# Exercises in binder design: DUF2383 domain-containing protein from Rhodothermus

Target, DUF2383 domain-containing protein: MASLKELIFNKGGIGKSLSRQETVERINPLIREHIALNHQHDYVIRTIGDAEIAERLEQFQKIARVDVGKLAEVVFSAGGTAYSGVDMEPDDFNLGTDPAEMIHRLLEAERRFLQLVNDELKLNHQIRTKAVLNLVRQHSEERLRYLQEVARRYPKPATLATS

Starting binder: DDDDDDDDDFLDFDFDDDDDDDDDDDDDEEYLMNRFAKRVRKLRKRLHDGDISDEDFRYFMKKYHEFLLKYYGPDIYRRFLRLLNR

A model of the two together, with the target as the first chain:
Amino acid sequence: MASLKELIFNKGGIGKSLSRQETVERINPLIREHIALNHQHDYVIRTIGDAEIAERLEQFQKIARVDVGKLAEVVFSAGGTAYSGVDMEPDDFNLGTDPAEMIHRLLEAERRFLQLVNDELKLNHQIRTKAVLNLVRQHSEERLRYLQEVARRYPKPATLATS
Amino acid sequence: DDDDDDDDDFLDFDFDDDDDDDDDDDDDEEYLMNRFAKRVRKLRKRLHDGDISDEDFRYFMKKYHEFLLKYYGPDIYRRFLRLLNR
């Protein structure tokens, strides 16, 4: 006989939160993407040559490193092991040397990451996981707004676009 | 039917302790290490209560150490060890 939980679960995922295993499987790839994004931010910090931009991005990175830790806590509390980025090298995240190119590529990376977070928030994650995802989304939105402002000051090169 | 209690979070997050002024976490990796130490204490309790095996505990602790060292680096990892080994 079917339990009430099974009936609710079978109605398109409305009833039952993701399992521990599903949480690990969904959040670990997000950790990987966040670490990659953080490496791209760090590349721009080191390379951009604009002290105001570098300082602001460094402030964001303090929060972003904590956010990776909070996502890792979600995975560990679900009984999994968190992806650590051990197979990543900072040199894998070269965004070029042209300031406008760096900024626009970083902006696009942030947009992709924010879309991944928004997609995860559409799933019926546990309340605790949703709370972490909402913080990560909020922080990504703050970075995105800043990068959009900077991008207006660094128009794309004429060979790519007129802006 | 019900004791797939996997839904209750393996490490049992402690949301009630959050004072939630982390919006100014500009360098509070020390705060994060304290949170990790709290999670270890909860895992030790689950081991003591028989909710996880000694083998599982050792496996998770190994992976936890690897994550902290590899992602946050040796300085933060040593701080975590001090909190854990007092």

Every structure and every binding effect described here is computed, not measured.

## D7F and Y64S

If the variant carrying D7F and Y64S were made, would it lose grip on the target?

Prediction: yes, its grip would loosen, and by a large margin. In the starting design, D7 sits in the binder's N-terminal loop and only grazes the target's K16, while Y64, on helix 3, lies against the target's F76. With both changes in place, the model no longer settles on a trustworthy placement, so the new contacts cannot be read. A likely reason is that serine is too small, and lacks the aromatic ring, to cover F76 as tyrosine does. D7F came along too, so the blame cannot be divided. The starting design remains the baseline.

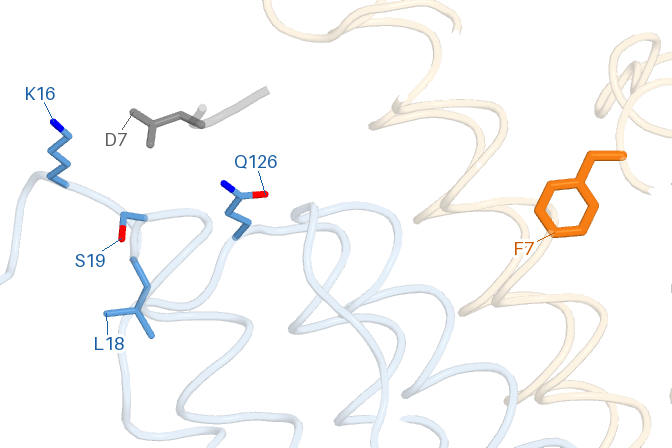
D7F laid onto the earlier design's pose, old side chain gray, new one orange, and the target's K16, L18, S19 and Q126 blue. Each close-up shows one of several predicted models, with close polar atoms joined by dashes; some don't hold up in repeat predictions, and the text doesn't count them.

## L11R and R35S

Would you expect L11R and R35S together to help this binder engage the target?

Prediction: no, they should hinder engagement, plainly though not drastically. R35, on helix 2, packs against the target's E73 and forms a salt bridge with it. S35 only brushes E73. On helix 1, L11 had a faint touch on the target's S77, and R11 has no steady contact. The modelled pose also shifts, and the binder's Y72 stops packing on the target's R65. The loss fits simple charge logic: arginine is positive and E73 negative, whereas serine has no charge to offer. The baseline is unchanged.

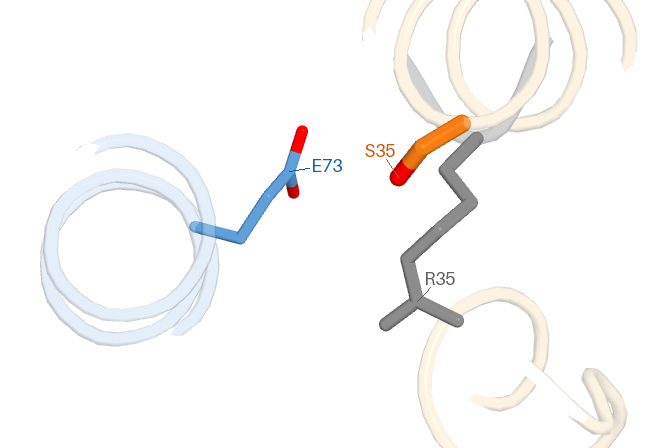
R35S beside the target's E73.

## D8K, D24E and F60Q

What happens to binding in the variant with D8K, D24E and F60Q?

Prediction: it likely goes up, by a clear step. Yet the direct contacts at these positions do not grow. F60, on helix 3, packed on the target's G79, and Q60 has no steady contact. D8, on helix 1, barely met the target's R128, and K8 meets nothing. Position 24, in a loop, is free of the target before and after. As the pose shifts, the binder's F36 gains packing on the target's G69, while D9 loses its salt bridge with R128. The new F36 contact may contribute, but the contacts do not really explain the gain, nor show which change matters. All three changes are carried forward in the new baseline.

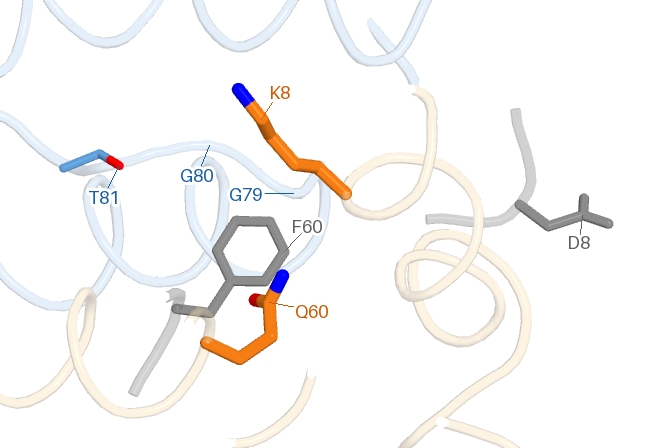
F60Q and D8K, with the target's G79, G80 and T81.

## E29D, L32W and Y72L

After the changes E29D, L32W and Y72L, is binding to the target going down?

Prediction: yes, it goes down, and steeply. All three positions are in contact in the baseline. On helix 2, E29 forms a salt bridge with the target's R65, and L32 packs on V66 and G69. On helix 3, the side chain of Y72 hydrogen-bonds to the backbone of R65 and G69 and packs on both residues. The variant has no reliable modelled pose, so what replaces these contacts is unknown. One plausible problem is bulk: tryptophan is much larger than leucine, and L32 faces small G69. The other two changes could be equally at fault. The baseline is kept.

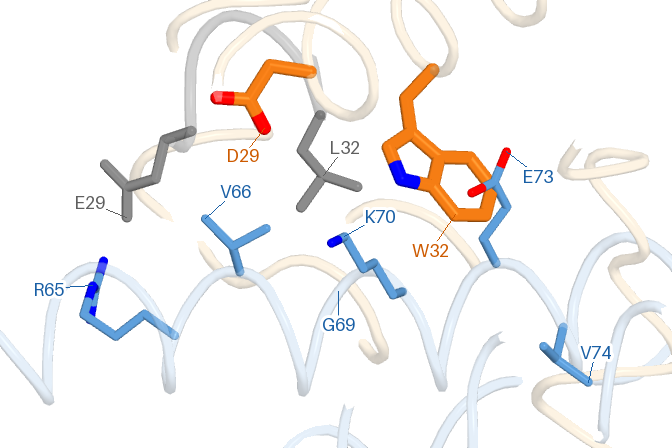
L32W and E29D laid onto the earlier design's pose, near the target's R65, V66, G69, K70, E73 and V74.

## F67M and K70S

Would F67M and K70S leave the binder binding the target any differently from the baseline?

Prediction: yes, much more weakly. Both positions are on helix 3. F67 packs on six target residues: G69, A72, F76, A82, Y83 and S84. M67 keeps only light touches on five of them and loses G69. K70 packs on the target's V86, which S70 merely grazes. The pose moves, with F10 now packing on R20 and Y59 on T81, but the salt bridge from E29 to R65 disappears. Methionine has no aromatic ring, and that probably makes it a poorer cover for this broad, mostly nonpolar patch. The baseline stands.

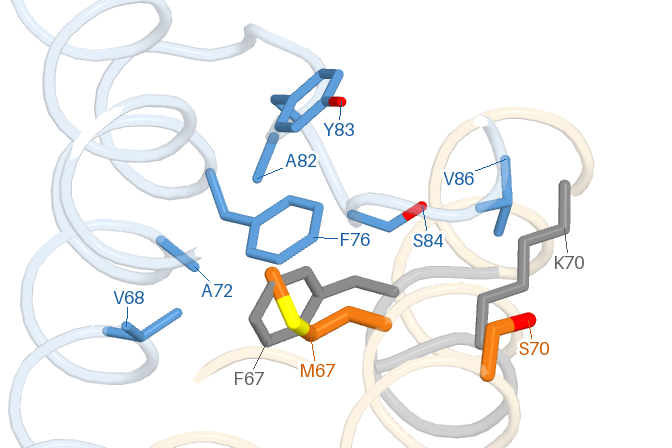
F67M and K70S, with the target's V68, A72, F76, A82, Y83, S84 and V86.

## D14L and Y59F

Explain what D14L and Y59F do to the binding of the binder.

Prediction: they impair binding severely. This is surprising from the contacts alone. D14, on helix 1, has no steady contact with the target, and Y59, on helix 3, only lightly touches the target's T81. The variant's placement is too uncertain to show what goes wrong. Y59F removes just a hydroxyl group, while D14L swaps a charged side chain for a greasy one, but nothing here separates their effects. The drop remains unexplained, and the baseline does not move.

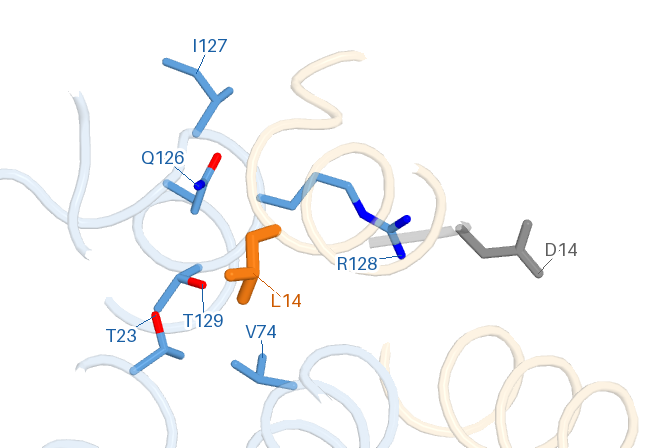
D14L laid onto the earlier design's pose, near the target's T23, V74, Q126, I127, R128 and T129.

## K8S, D27L and K63M

If the variant with K8S, D27L and K63M were made, would it lose grip on the target?

Prediction: yes, its grip would loosen, to a plain degree. K63, on helix 3, packs on the target's G80 and T81, and its side chain hydrogen-bonds to the backbone of G79. M63 retains only the packing on T81. D27, in a loop, packs on the target's I63, and L27 finds no steady contact. Position 8 is contact-free either way. The pose shifts and F13 gains packing on E73, evidently without making up the difference. Methionine's side chain cannot replace lysine's hydrogen bond, which may be part of the cost. The baseline stays in place.

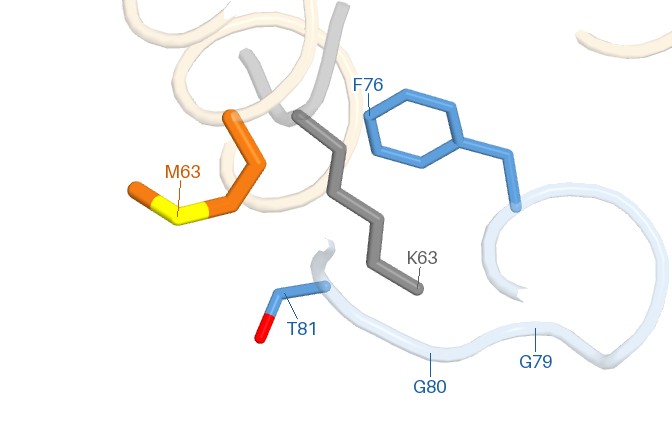
K63M, with the target's F76, G79, G80 and T81.

## F15E, D18L and D19S

Would you expect F15E, D18L and D19S to help this binder engage the target?

Prediction: no, they should hinder engagement, again plainly. F15, on helix 1, packs on the target's S77, A78 and Q126, and its backbone hydrogen-bonds to R128. E15 has no steady contact. In the following loop, D19 loses its salt bridge with R128 on becoming serine, while L18 packs on R128, which D18 barely touched. In the shifted pose, F10 packs on the target's S19 and R20, and L11 on V74. These gains seem not to repay the losses, perhaps because serine has no charge to pair with R128. The baseline is retained.

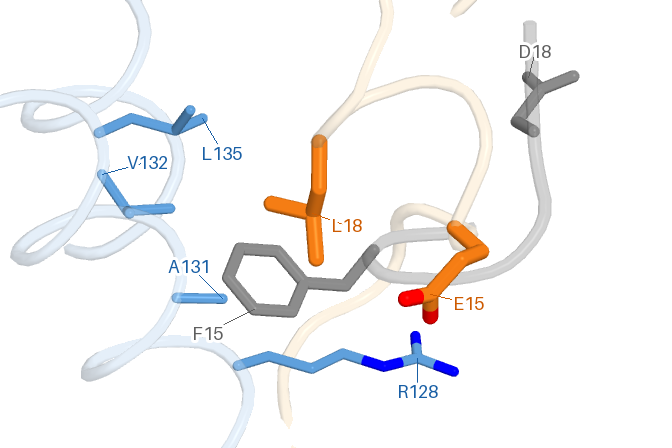
F15E and D18L, with the old binder laid onto the new pose, near the target's R128, A131, V132 and L135.

## D5E and Y71Q

What happens to binding in the variant with D5E and Y71Q?

Prediction: it likely goes up, and by a large step. Y71, on helix 3, packs on the target's I35, V68 and S84 and hydrogen-bonds to N38. Q71 keeps the packing on I35, and its side chain hydrogen-bonds to the backbone of S84. Position 5, in the N-terminal loop, has no steady contact before or after. Around the shifted pose, Y59 packs on T81, Q60 hydrogen-bonds to the backbone of G79, and E66 hydrogen-bonds to S84, while F67 gives up Y83. Glutamine's polar side chain suits the new bond, and the wider set of contacts may help as well. Both changes enter the new baseline.

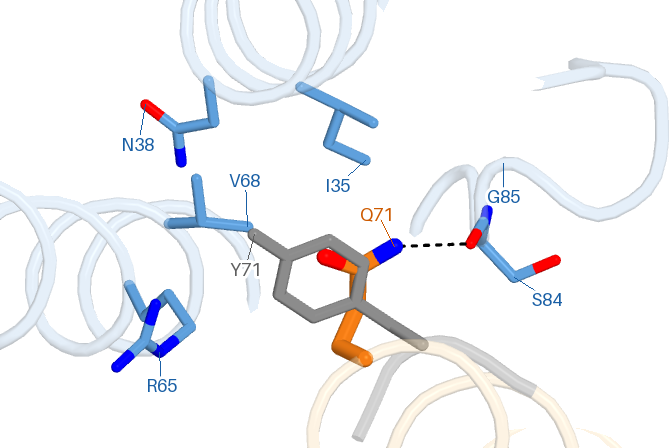
Y71Q, with the target's I35, N38, R65, V68, S84 and G85.

## F36Y and K70A

After F36Y and K70A, is binding to the target going down?

Prediction: yes, it goes down, a long way. On helix 2, F36 packs on the target's G69, E73 and F76. Y36 keeps E73 and F76, and its side chain hydrogen-bonds to the backbone of G69. On helix 3, K70 packs on G85 and V86, whereas A70 packs on S84 instead. Elsewhere R39 gains a hydrogen bond to S77, and E66 loses its own to S84. Alanine is much shorter than lysine, which may be why G85 and V86 are lost, but so many contacts survive that the size of the fall is not explained. The baseline holds.

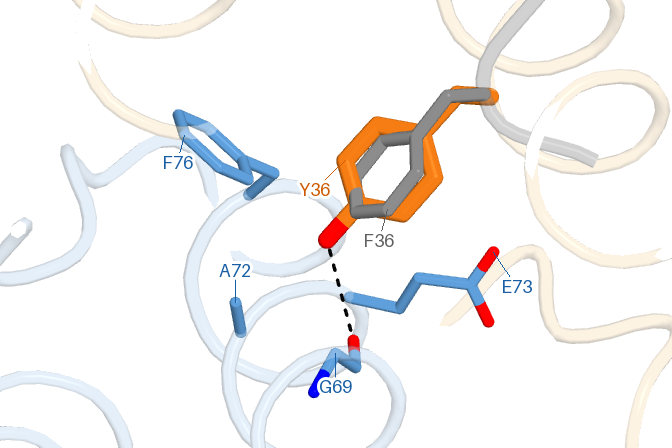
F36Y, with the target's G69, A72, E73 and F76.

## F13K, L32W and Q71Y

Would F13K, L32W and Q71Y leave the binder binding the target any differently from the baseline?

Prediction: yes, far more weakly. F13, on helix 1, packs on the target's E73. L32, on helix 2, packs on G69. Q71, on helix 3, packs on I35 and hydrogen-bonds through its side chain to the backbone of S84, and Q71Y restores the starting residue there. No dependable pose emerges for the variant. Tryptophan's bulk beside G69 is again a reasonable suspect, since L32W has now appeared in two poor combinations, but neither isolates it. The baseline carries on unaltered.

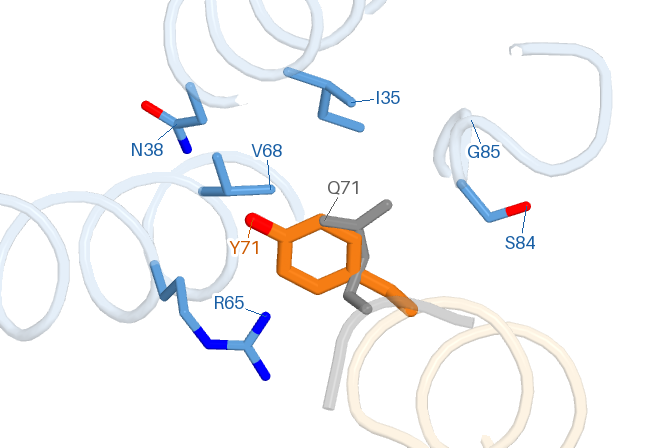
Q71Y, with the target's I35, N38, R65, V68, S84 and G85.

## D9N, K63H and E66V

Explain what D9N, K63H and E66V do to the binding of the binder.

Prediction: they leave binding essentially unchanged. On helix 3, E66 hydrogen-bonds to the target's S84 and packs on S84 and V86, while V66 only skims them. K63 packs on F76 and T81, and H63 keeps T81 alone. On helix 1, D9 had a marginal touch on S77, and N9 has none. As the pose adjusts, F10 trades Q126 for G79. Valine cannot make glutamate's side-chain hydrogen bond, so that bond is perhaps not essential, or its loss is offset. With no gain, the baseline stays.

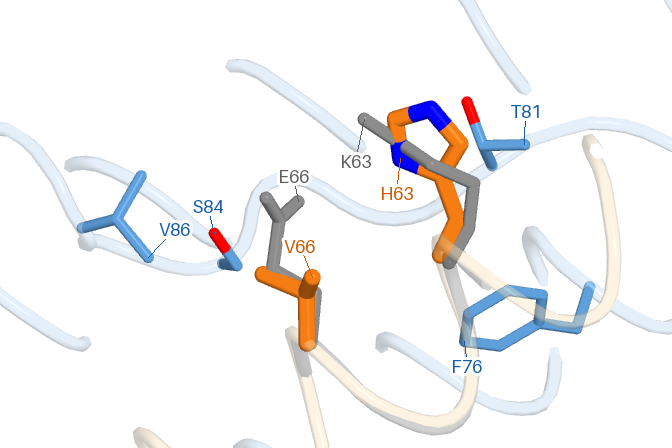
E66V and K63H, with the target's F76, T81, S84 and V86.

## D12K and Y64A

If the variant with D12K and Y64A were made, would it lose grip on the target?

Prediction: yes, its grip would loosen greatly. Y64 packs on the target's F76, and A64 still does, though with a far smaller side chain. On helix 1, D12 lightly touches R128, and K12 has no steady contact. F10 also stops packing on A78. Alanine has no ring and little surface to lay against F76, which likely hurts, although D12K may share the blame. The baseline is not replaced.

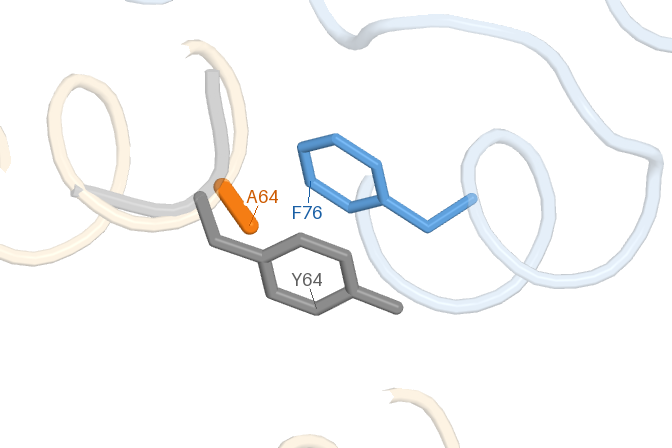
Y64A beside the target's F76.

## F10L, K63N and Y72F

Would you expect F10L, K63N and Y72F to help this binder engage the target?

Prediction: no, engagement seems unaffected. F10, on helix 1, packs on the target's R20, S77, A78 and Q126, and L10 barely reaches Q126. N63 swaps F76 for A82, keeps T81, and hydrogen-bonds through its side chain to the backbone of A82. F72 cannot make the hydrogen bonds of Y72's hydroxyl to the backbone of R65 and G69, yet it packs on both residues. Q60 loses its bond to G79, and F67 its packing on A82. The new contacts may balance the losses. The baseline remains.

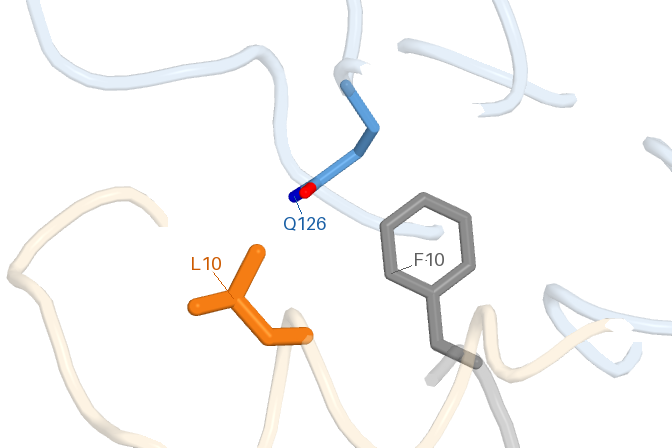
F10L, with the old binder laid onto the new pose, near the target's Q126.

## Y59E, F67Y and Y72F

What happens to binding in the variant with Y59E, F67Y and Y72F?

Prediction: it likely goes down, sharply. All three positions are on helix 3. Y59 packs on the target's T81, F67 on V68, G69, A72, F76, A82 and S84, and Y72 packs on R65 and hydrogen-bonds to the backbone of R65 and G69. The model gives no trustworthy pose for the variant. F67Y puts a polar hydroxyl on a ring surrounded largely by nonpolar residues, a possible cause, but Y59E could matter just as much. The baseline is left as it was.

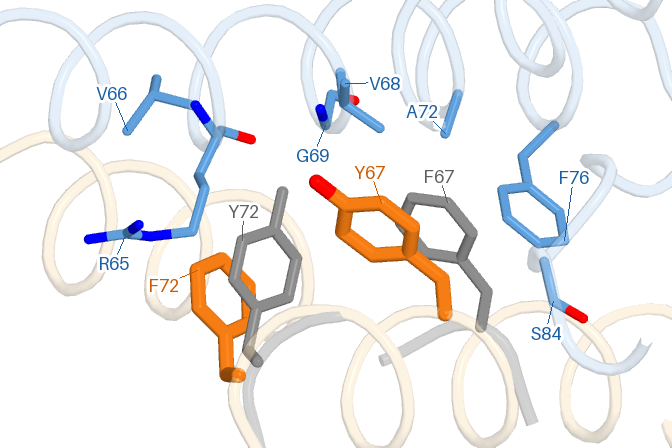
F67Y and Y72F laid onto the earlier design's pose, near the target's R65, V66, V68, G69, A72, F76 and S84.

## The best design

The best design overall is the start plus D8K, D24E, F60Q, D5E and Y71Q, and it is predicted to bind far more strongly than the start.

Final binder: DDDDEDDKDFLDFDFDDDDDDDDEDDDDEEYLMNRFAKRVRKLRKRLHDGDISDEDFRYQMKKYHEFLLKQYGPDIYRRFLRLLNR

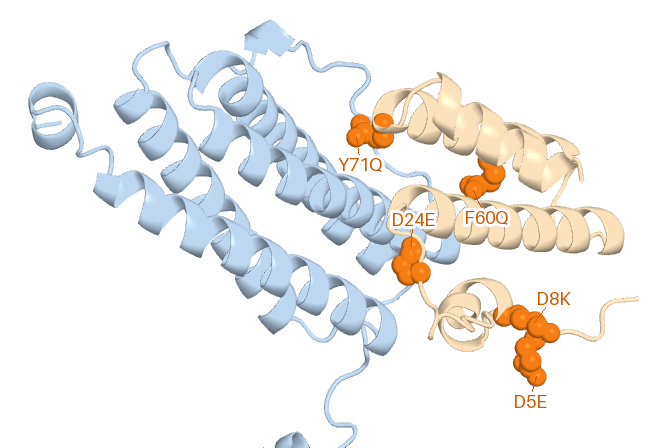
The whole final complex, target pale blue and binder pale orange, with the side chains that differ from the start as orange spheres.

## What this target wants from a binder

The predictions favor a binder whose helix 3 carries most of the interface, supported by helix 2. At the center, F67 covers V68, G69, A72, F76, A82 and S84 of the target. Keep phenylalanine there: methionine and tyrosine both appear only in much weaker variants. Y64 should stay large and aromatic against F76, since serine and alanine both accompany heavy losses. Y59, near T81, also looks worth keeping, though its partners in those variants cloud the case.

On helix 2, a positive side chain at position 35 suits the target's negative E73, and leucine at 32 suits G69 better than tryptophan seems to. F36 and K70 are best left alone, with the reasons less certain. At position 71, glutamine is favored over tyrosine, and at 60 glutamine appears in a better variant than phenylalanine, though neither change was tested alone.

Positions 63 and 66 look more forgiving, as histidine or asparagine at 63 and valine at 66 occur without a net loss. So does phenylalanine at 72 in one variant. Above all, avoid shrinking the aromatic side chains that face F76, or removing the charge that meets E73.